# Nanobody design against a regulator of ribonuclease activity B domain-containing protein

Target, a regulator of ribonuclease activity B domain-containing protein from the Bacteroidota/Chlorobiota group: MDYNKRLLRELNARVLELININGNDYESKPIRFHFYSKDENQATNLSIELYEMGGKIKPVVKFEDRWSIVAEFNNIQIEKNDIDNFTDVMVSLAEEFDCSYDGWETEM

Starting nanobody, numbered sequentially along the chain: QVQLVESGGGLVQAGGSLRLSCAASGFAVSLRSMAWYRQAPGKEREWVAAIFARARTAKYADSVKGRFTISRDNAKNTVYLQMNSLKPEDTAVYYCYVFTEEHYWGQGTQVTVSA

Modelled complex:
């Protein structure tokens, strides 16, 4: 496992620990993945792929010199293994479209 | 109904090769992003490879890059995992997965790599 993936795993674990402290560790909740790109076409292509993977796509918006993509998934369990596996796919997907993965969030 | 049926697993010596198949029904493999996952005894399921519908390219976990190749045959509605240079740590049940709004997994196929 490379250094960046180890950091991603550690960050995922810390967020999940916080969620568990708030007493919601067994509920399935929408998870939103965030991405950005300096290229509108690549942001659009990424958003379409995320939609076809079952994501609900918020409007792609430009802020300053980059495009923001947010995709919401309802079919992911809020557990370390599921989150780690999905974030691995999301990082790899972002690289395919020359976009940057920017993390995930969910309701607390 | 969506169904995924994996096949092609077996016992192989380290350094050997296997080709896994995932026969799909209920959707066209050309139109969906699909993945292979694996679960070794006593370990959690882990992502292995994905093939994305629009990009038409594939991505791999670091542990299998250069050794495994995911591909699809649209005429047979089947996704493959070609596994070369197999190692004992590749021993696992391998599962096919399709990215939809619902979770669809196959029943898995056992791969055992002996030293």
């Amino acid at each position: 496992m490379d250094y960046n993936k180890r950091l991603l795993r550690e960050l995922n674990a810390r967020v999940l620990e916080l969620i568990n402290i708030n007493g919601n560790d067994y509920e399935s909740k929408p998870i939103r993945f965030h991405f950005y790109s300096k290229d509108e076409n690549q942001a659009t292509n990424l958003s379409i792929e995320l939609y076809e993977m079952g994501g609900k796509i918020k409007p792609v918006v430009k802020f300053e010199d980059r495009w923001s993509i947010v995709a919401e998934f309802n079919n992911i369990q809020i557990e370390k293994n599921d989150i780690d596996n999905f974030t691995d796919v999301m990082v790899s997907l972002a690289e395919e479209f020359d976009c940057s993965y920017d993390g995930w969030e969910t309701e607390m | 109904q969506v169904q995924l049926v994996e096949s092609g697993g077996g016992l192989v010596q380290a350094g050997g090769s296997l080709r896994l198949s995932c026969a799909a029904s209920g959707f066209a493999v050309s139109l969906r992003s699909m993945a292979w996952y694996r679960q070794a005894p006593g370990k959690e399921r882990e992502w292995v490879a994905a093939i994305f519908a629009r990009a038409r390219t594939a991505k791999y976990a670091d542990s299998v890059k250069g050794r495994f190749t995911i591909s699809r045959d649209n005429a047979k509605n089947t996704v493959y995992l070609q596994m070369n240079s197999l190692k004992p740590e590749d021993t696992a049940v391998y599962y096919c997965y399709v990215f939809t709004e619902e979770h669809y997994w196959g029943q898995g196929t056992q791969v055992t790599v002996s030293a």

All structures and outcomes here were computed, and none was checked by experiment.

## CDR2 and its neighbouring loops

The first mutant changed nanobody leucine 31 to serine and alanine 55 to glycine, and gave a predicted loss. Leu31 had only grazed target Glu52, while Ala55 had rested against target Glu96 and Phe97. The mutant could not be placed reliably on the target, and neither substitution could be singled out.

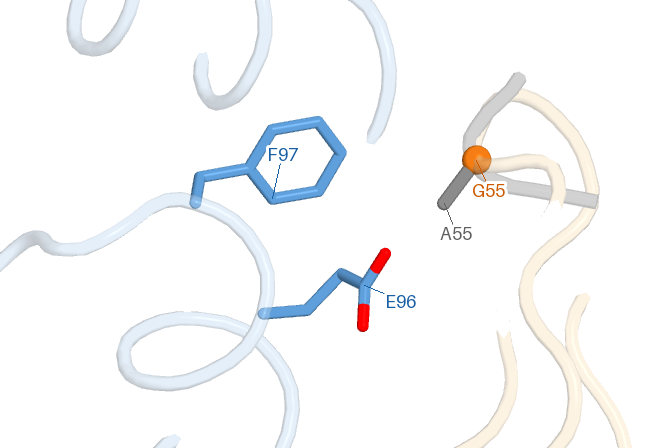
Alanine 55 to glycine near target Glu96 and Phe97, with the old side chain in gray, the new one in orange and target residues in blue. In every panel, a dashed line is a polar contact in that particular model; the description keeps to bonds found in a majority of the models.

Changing phenylalanine 52 to isoleucine and alanine 55 to phenylalanine also produced a predicted loss. The nanobody's Phe52 had covered target Val89 and Leu93. No dependable pose emerged, perhaps because isoleucine covered this greasy patch less well or a ring at 55 crowded the target.

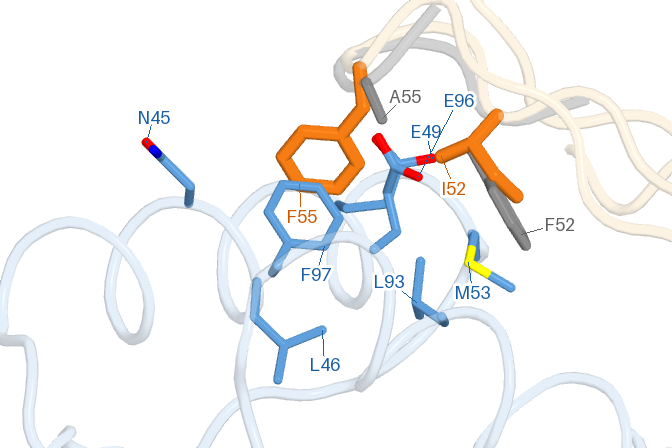
Phenylalanine 52 to isoleucine and alanine 55 to phenylalanine, overlaid on the parent pose near target Met53, Leu93, Glu96 and Phe97.

A predicted loss followed when arginine 54 went to phenylalanine and phenylalanine 99 to isoleucine. Nanobody Arg54 had lain against target Ile48 and formed a salt bridge with Glu52, and CDR3 Phe99 had contacted target Met53, Phe86 and Val89. Giving up the charge, the broad ring or both may explain the uncertain docking.

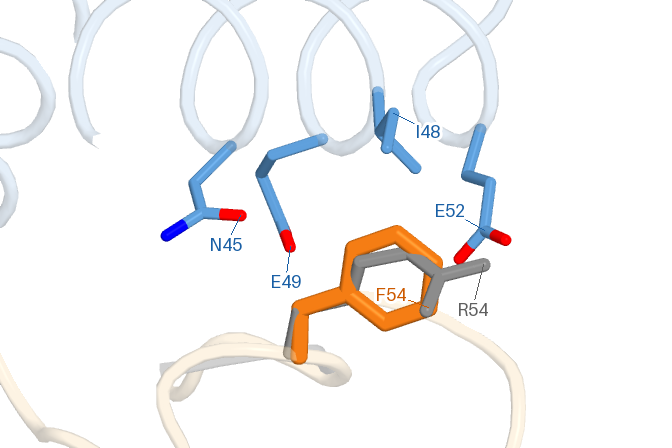
Arginine 54 to phenylalanine, overlaid on the parent pose near target Ile48, Glu49 and Glu52.

Arginine 32 to glutamate with arginine 54 to lysine came out as a predicted loss. Nanobody Arg32 had hydrogen-bonded to the backbone of target Glu52. The mutant found no convincing pose, plausibly because glutamate cannot donate that bond and brought negative charge to an acidic helix.

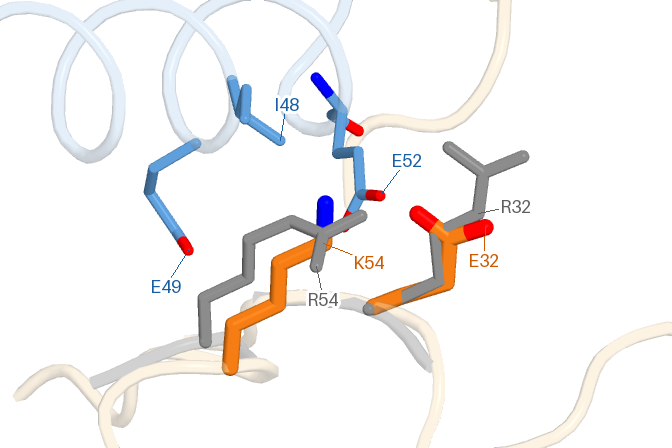
Arginine 32 to glutamate and arginine 54 to lysine, overlaid on the parent pose near target Ile48, Glu49 and Glu52.

The mutant combining phenylalanine 52 to glycine with threonine 100 to serine registered a predicted loss. Its placement was unreliable. Nanobody Thr100 had merely brushed target Met53 and Gly54, so removing the ring from target Val89 and Leu93 seemed the likelier cause.

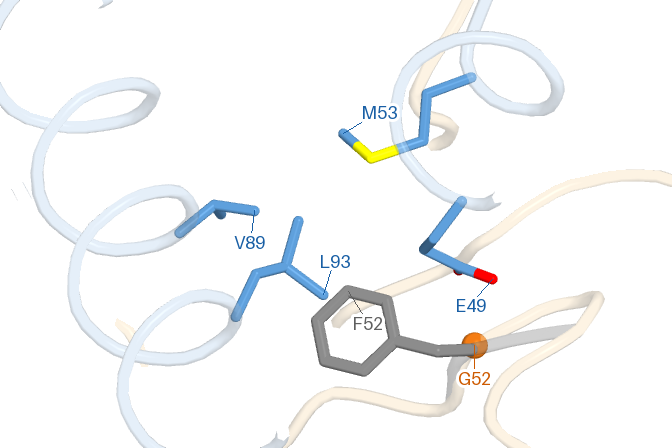
Phenylalanine 52 to glycine near target Met53, Val89 and Leu93.

Serine 33 to arginine and phenylalanine 99 to valine together brought a predicted loss. The nanobody's small Ser33 had hydrogen-bonded to target Glu49 and sat against Met53. Arginine may have been too long for that space despite its suitable charge, and valine too short to replace the ring. No trustworthy complex was obtained.

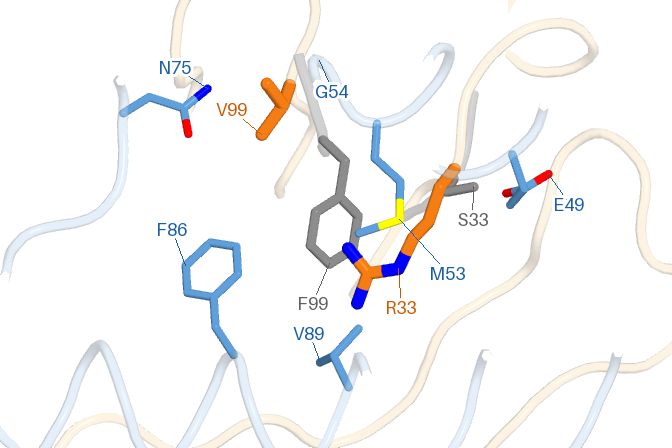
Serine 33 to arginine and phenylalanine 99 to valine near target Glu49, Met53, Phe86 and Val89.

Leucine 31 to methionine with arginine 54 to lysine left the prediction essentially unchanged. Nanobody Met31 made no lasting contact. Lys54 lacked the salt bridge to target Glu52 but lay against Ile48 and Glu49 and kept its backbone hydrogen bond to Glu49. This tolerance pointed to the glutamate at nanobody position 32 as the earlier problem. The parent sequence was retained.

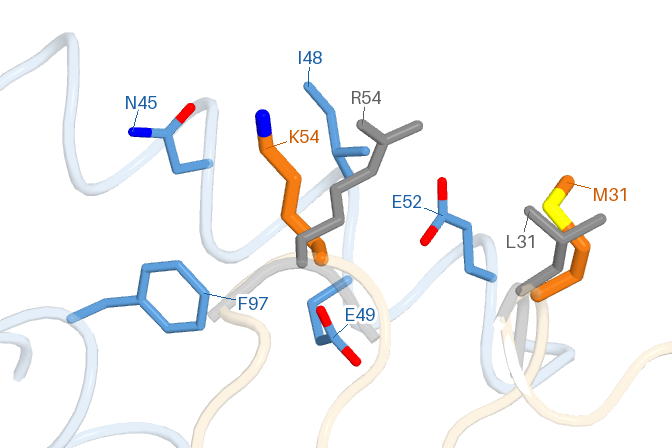
Leucine 31 to methionine and arginine 54 to lysine near target Ile48, Glu49 and Glu52.

Changing arginine 32 to lysine and alanine 55 to glycine gave a large predicted gain, and this mutant became the parent sequence. Both new residues touched the target only lightly, and the bond from position 32 to the target Glu52 backbone disappeared. Nanobody Phe52, however, now reached target Ser92 and Glu96, and Arg54 reached target Phe97, while nanobody Thr57 and Glu101 lost some packing. Removing a methyl group may have let CDR2 settle differently, although the substitutions were not separated. Glycine 55 alone evidently did not account for the first mutant's loss.

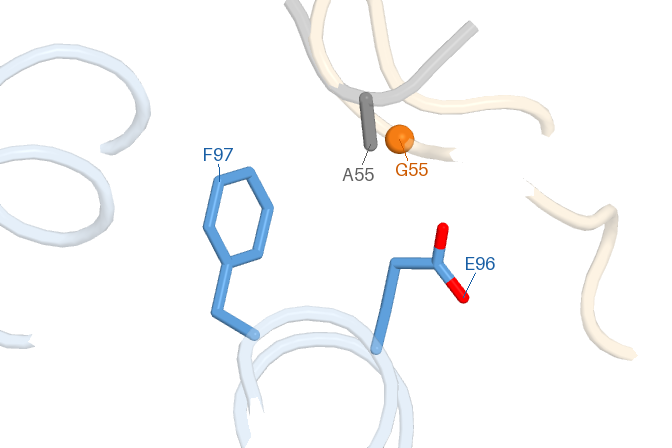
Alanine 55 to glycine beside target Glu96 and Phe97.

On this parent sequence, arginine 54 to lysine with phenylalanine 99 to leucine caused a large predicted loss. Nanobody Arg54 had been forming salt bridges with target Glu49 and Glu52, and Phe99 had covered target Met53 and Val89. The mutant had no reliable pose. Lysine's earlier tolerance cast suspicion on the leucine, though the parent sequence had since changed.

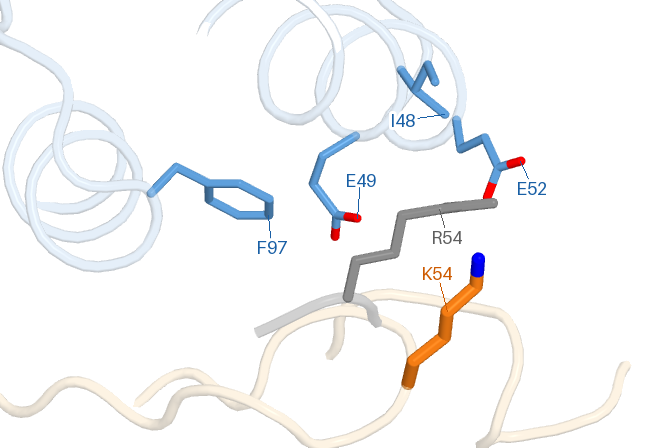
Arginine 54 to lysine, overlaid on the parent pose near target Ile48, Glu49, Glu52 and Phe97.

Phenylalanine 52 to leucine with threonine 100 to serine was another large predicted loss, again without a credible pose. The nanobody's Phe52 had spanned target Met53, Val89, Ser92, Leu93 and Glu96. Leucine is hydrophobic too, but probably could not match the reach of the flat ring. A contribution from the serine was not excluded.

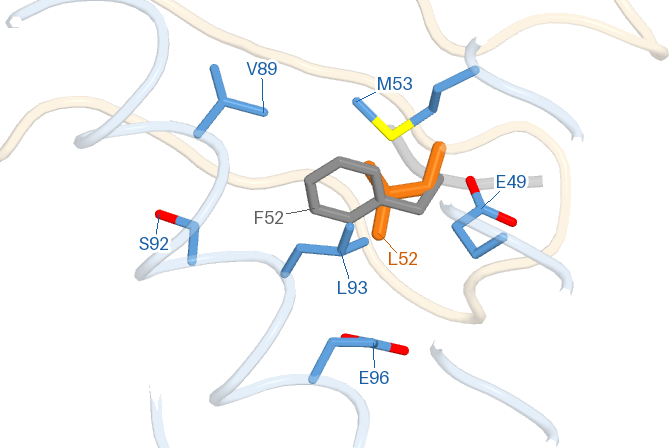
Phenylalanine 52 to leucine among target Met53, Val89, Ser92, Leu93 and Glu96.

For leucine 31 to alanine with arginine 54 to leucine, the result was a predicted loss. Nanobody Ala31 skimmed target Glu52, and Thr100 gained a backbone hydrogen bond to target Asn75. Leu54 preserved the contacts with target Ile48 and Phe97 and the backbone bond to Glu49, but could form no salt bridges. Packing alone appeared to serve this acidic site less well than packing with a positive charge.

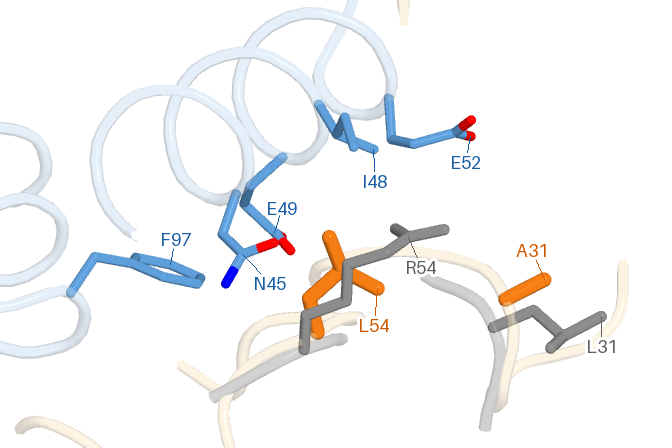
Leucine 31 to alanine and arginine 54 to leucine near target Ile48, Glu49, Glu52 and Phe97.

## The edges of CDR1 and CDR2

Alanine 28 to threonine with alanine 58 to glycine yielded a large predicted gain and became the new parent sequence. Neither nanobody position held a persistent target contact before or after. Nanobody Thr100 acquired a backbone hydrogen bond to target Asn75, but so had the previous mutant. The contacts did not explain the gain, which may have come from altered loop shape.

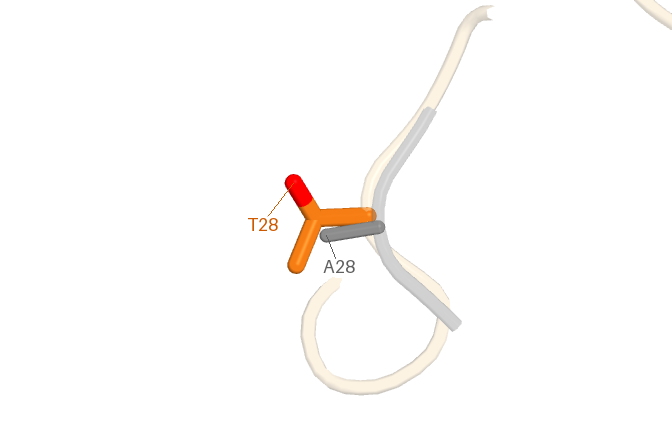
Alanine 28 to threonine, with no target residue close enough to draw.

## CDR3 and the central contacts

Leucine 31 to arginine with threonine 100 to tyrosine led to a large predicted loss. Nanobody Arg31 stayed clear of the target, and Tyr100 lost the backbone bond to target Asn75 while only grazing Glu52, Met53 and Gly54. Nanobody Ser33 parted from target Met53, Arg45 lost its backbone bond to target Asn81, and Trp47 traded packing against target Asn85 for Ser92. The bulky tyrosine may have shifted the whole nanobody.

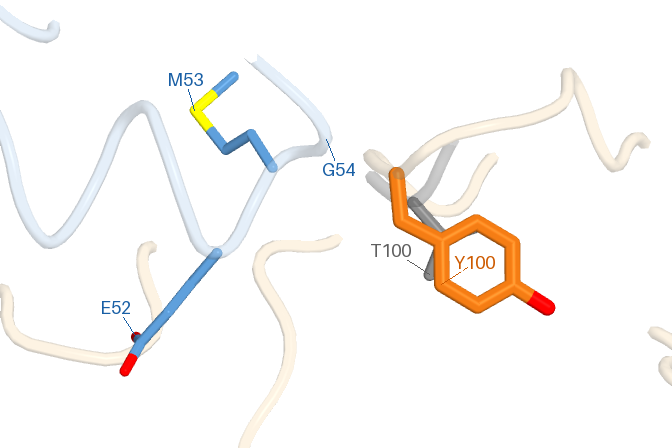
Threonine 100 to tyrosine near target Glu52, Met53 and Gly54.

A large predicted loss also came from serine 33 to tyrosine with arginine 54 to histidine, which left the docking unresolved. Tyrosine probably overfilled the serine's place by target Glu49 and Met53. Histidine, shorter than arginine and mostly neutral, was unlikely to preserve the salt bridge to target Glu49.

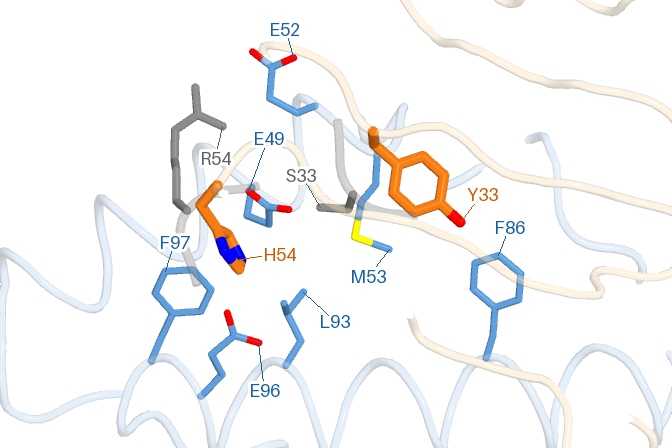
Serine 33 to tyrosine and arginine 54 to histidine near target Glu49, Glu52, Met53 and Phe97.

The prediction held level for leucine 31 to tyrosine with glutamate 101 to glutamine, so the parent sequence stayed. Nanobody Tyr31 made only glancing contact with target Glu52. Gln101 kept the backbone bond to target Asn75 and added contact with Gly54, suggesting that the charge at 101 mattered little.

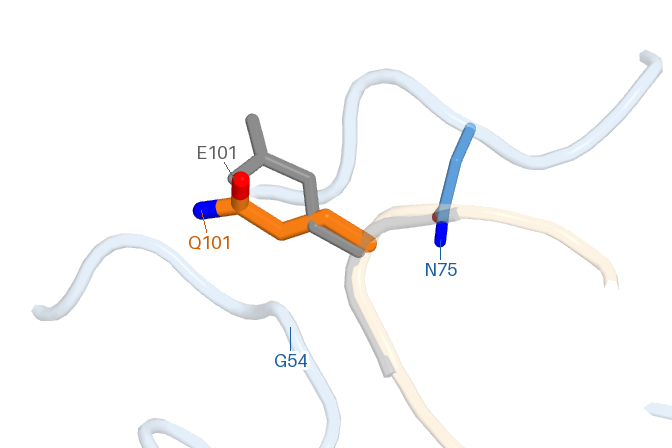
Glutamate 101 to glutamine beside target Gly54 and Asn75.

Arginine 56 to serine with glycine 58 back to alanine produced a large predicted loss. Nanobody Ser56 retained the backbone bond to target Glu96, and position 58 remained out of contact. Elsewhere, nanobody Arg54 lost its salt bridge to target Glu49 and Trp47 its packing against target Asn85, although nanobody Glu44 moved away from the like-charged target Glu79. Either reduced positive charge or a less flexible CDR2 could have been responsible.

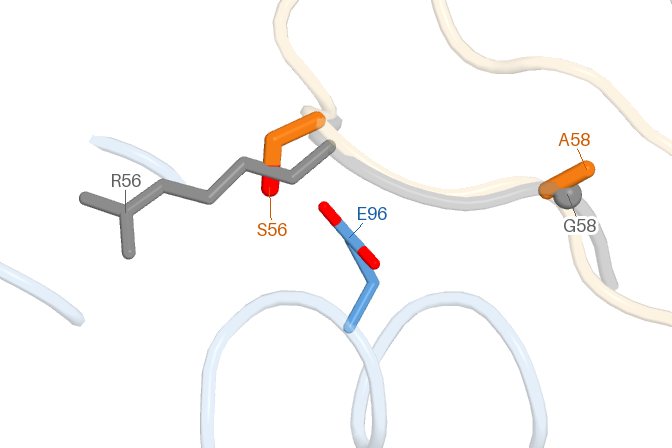
Arginine 56 to serine and glycine 58 to alanine, with target Glu96.

With phenylalanine 52 to valine and arginine 54 to tyrosine, the predicted loss was again large. No reliable pose remained. The pair removed both the ring over target Val89 and Leu93 and the charge facing target Glu49, and either could have mattered.

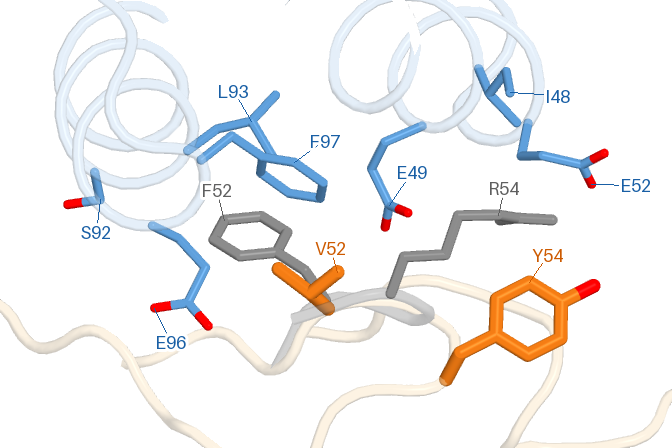
Phenylalanine 52 to valine and arginine 54 to tyrosine, overlaid on the parent pose near target Glu49, Leu93, Glu96 and Phe97.

Threonine 100 to leucine with glutamate 101 to leucine resulted in a large predicted loss and an uncertain pose. Both nanobody positions had bonded to target Asn75 through their backbones. Leucine could make those bonds in principle, so the hydrophobic pair may instead have disturbed the shape of CDR3.

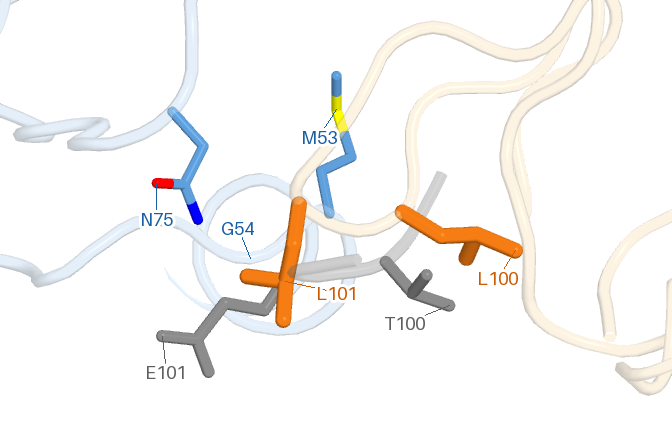
Threonine 100 to leucine and glutamate 101 to leucine near target Met53, Gly54 and Asn75.

## The complete interface

The best design carried alanine 28 to threonine, arginine 32 to lysine, alanine 55 to glycine and alanine 58 to glycine. It showed a large predicted gain over the start and a confidently modelled interface.

Final nanobody: QVQLVESGGGLVQAGGSLRLSCAASGFTVSLKSMAWYRQAPGKEREWVAAIFARGRTGKYADSVKGRFTISRDNAKNTVYLQMNSLKPEDTAVYYCYVFTEEHYWGQGTQVTVSA

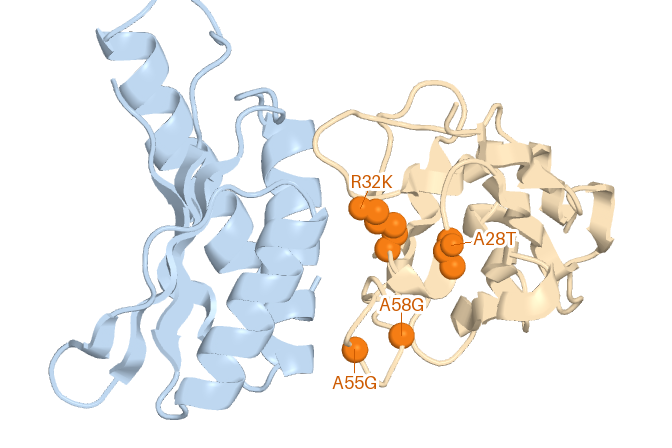
The final complex, with the target in pale blue, the nanobody in pale orange and side chains that differ from the start as orange spheres.

The predictions favored phenylalanine at nanobody positions 52 and 99, over the hydrophobic surface formed by target Met53, Phe86, Val89 and Leu93. Every mutant replacing either ring lost, though each carried a second substitution. Around that core they favored a small polar Ser33 and a long, positive residue at 54 facing target Glu49, with Lys59 pairing with target Glu96. Nanobody Tyr37, Arg45 and Trp47 met target Asn81, Asn85, Asp88 and Val89, but these framework residues were never varied.

The preferred loops had Lys32 together with Gly55, Thr28 together with Gly58, and polar residues at 100 and 101, whose backbones bonded to target Asn75. Nanobody position 31 offered little direct contact. The predictions argued against smaller side chains at 52 and 99, bulk at 33, 55 or 100, an uncharged residue at 54, and negative charge at 32 beside the target's acidic helix.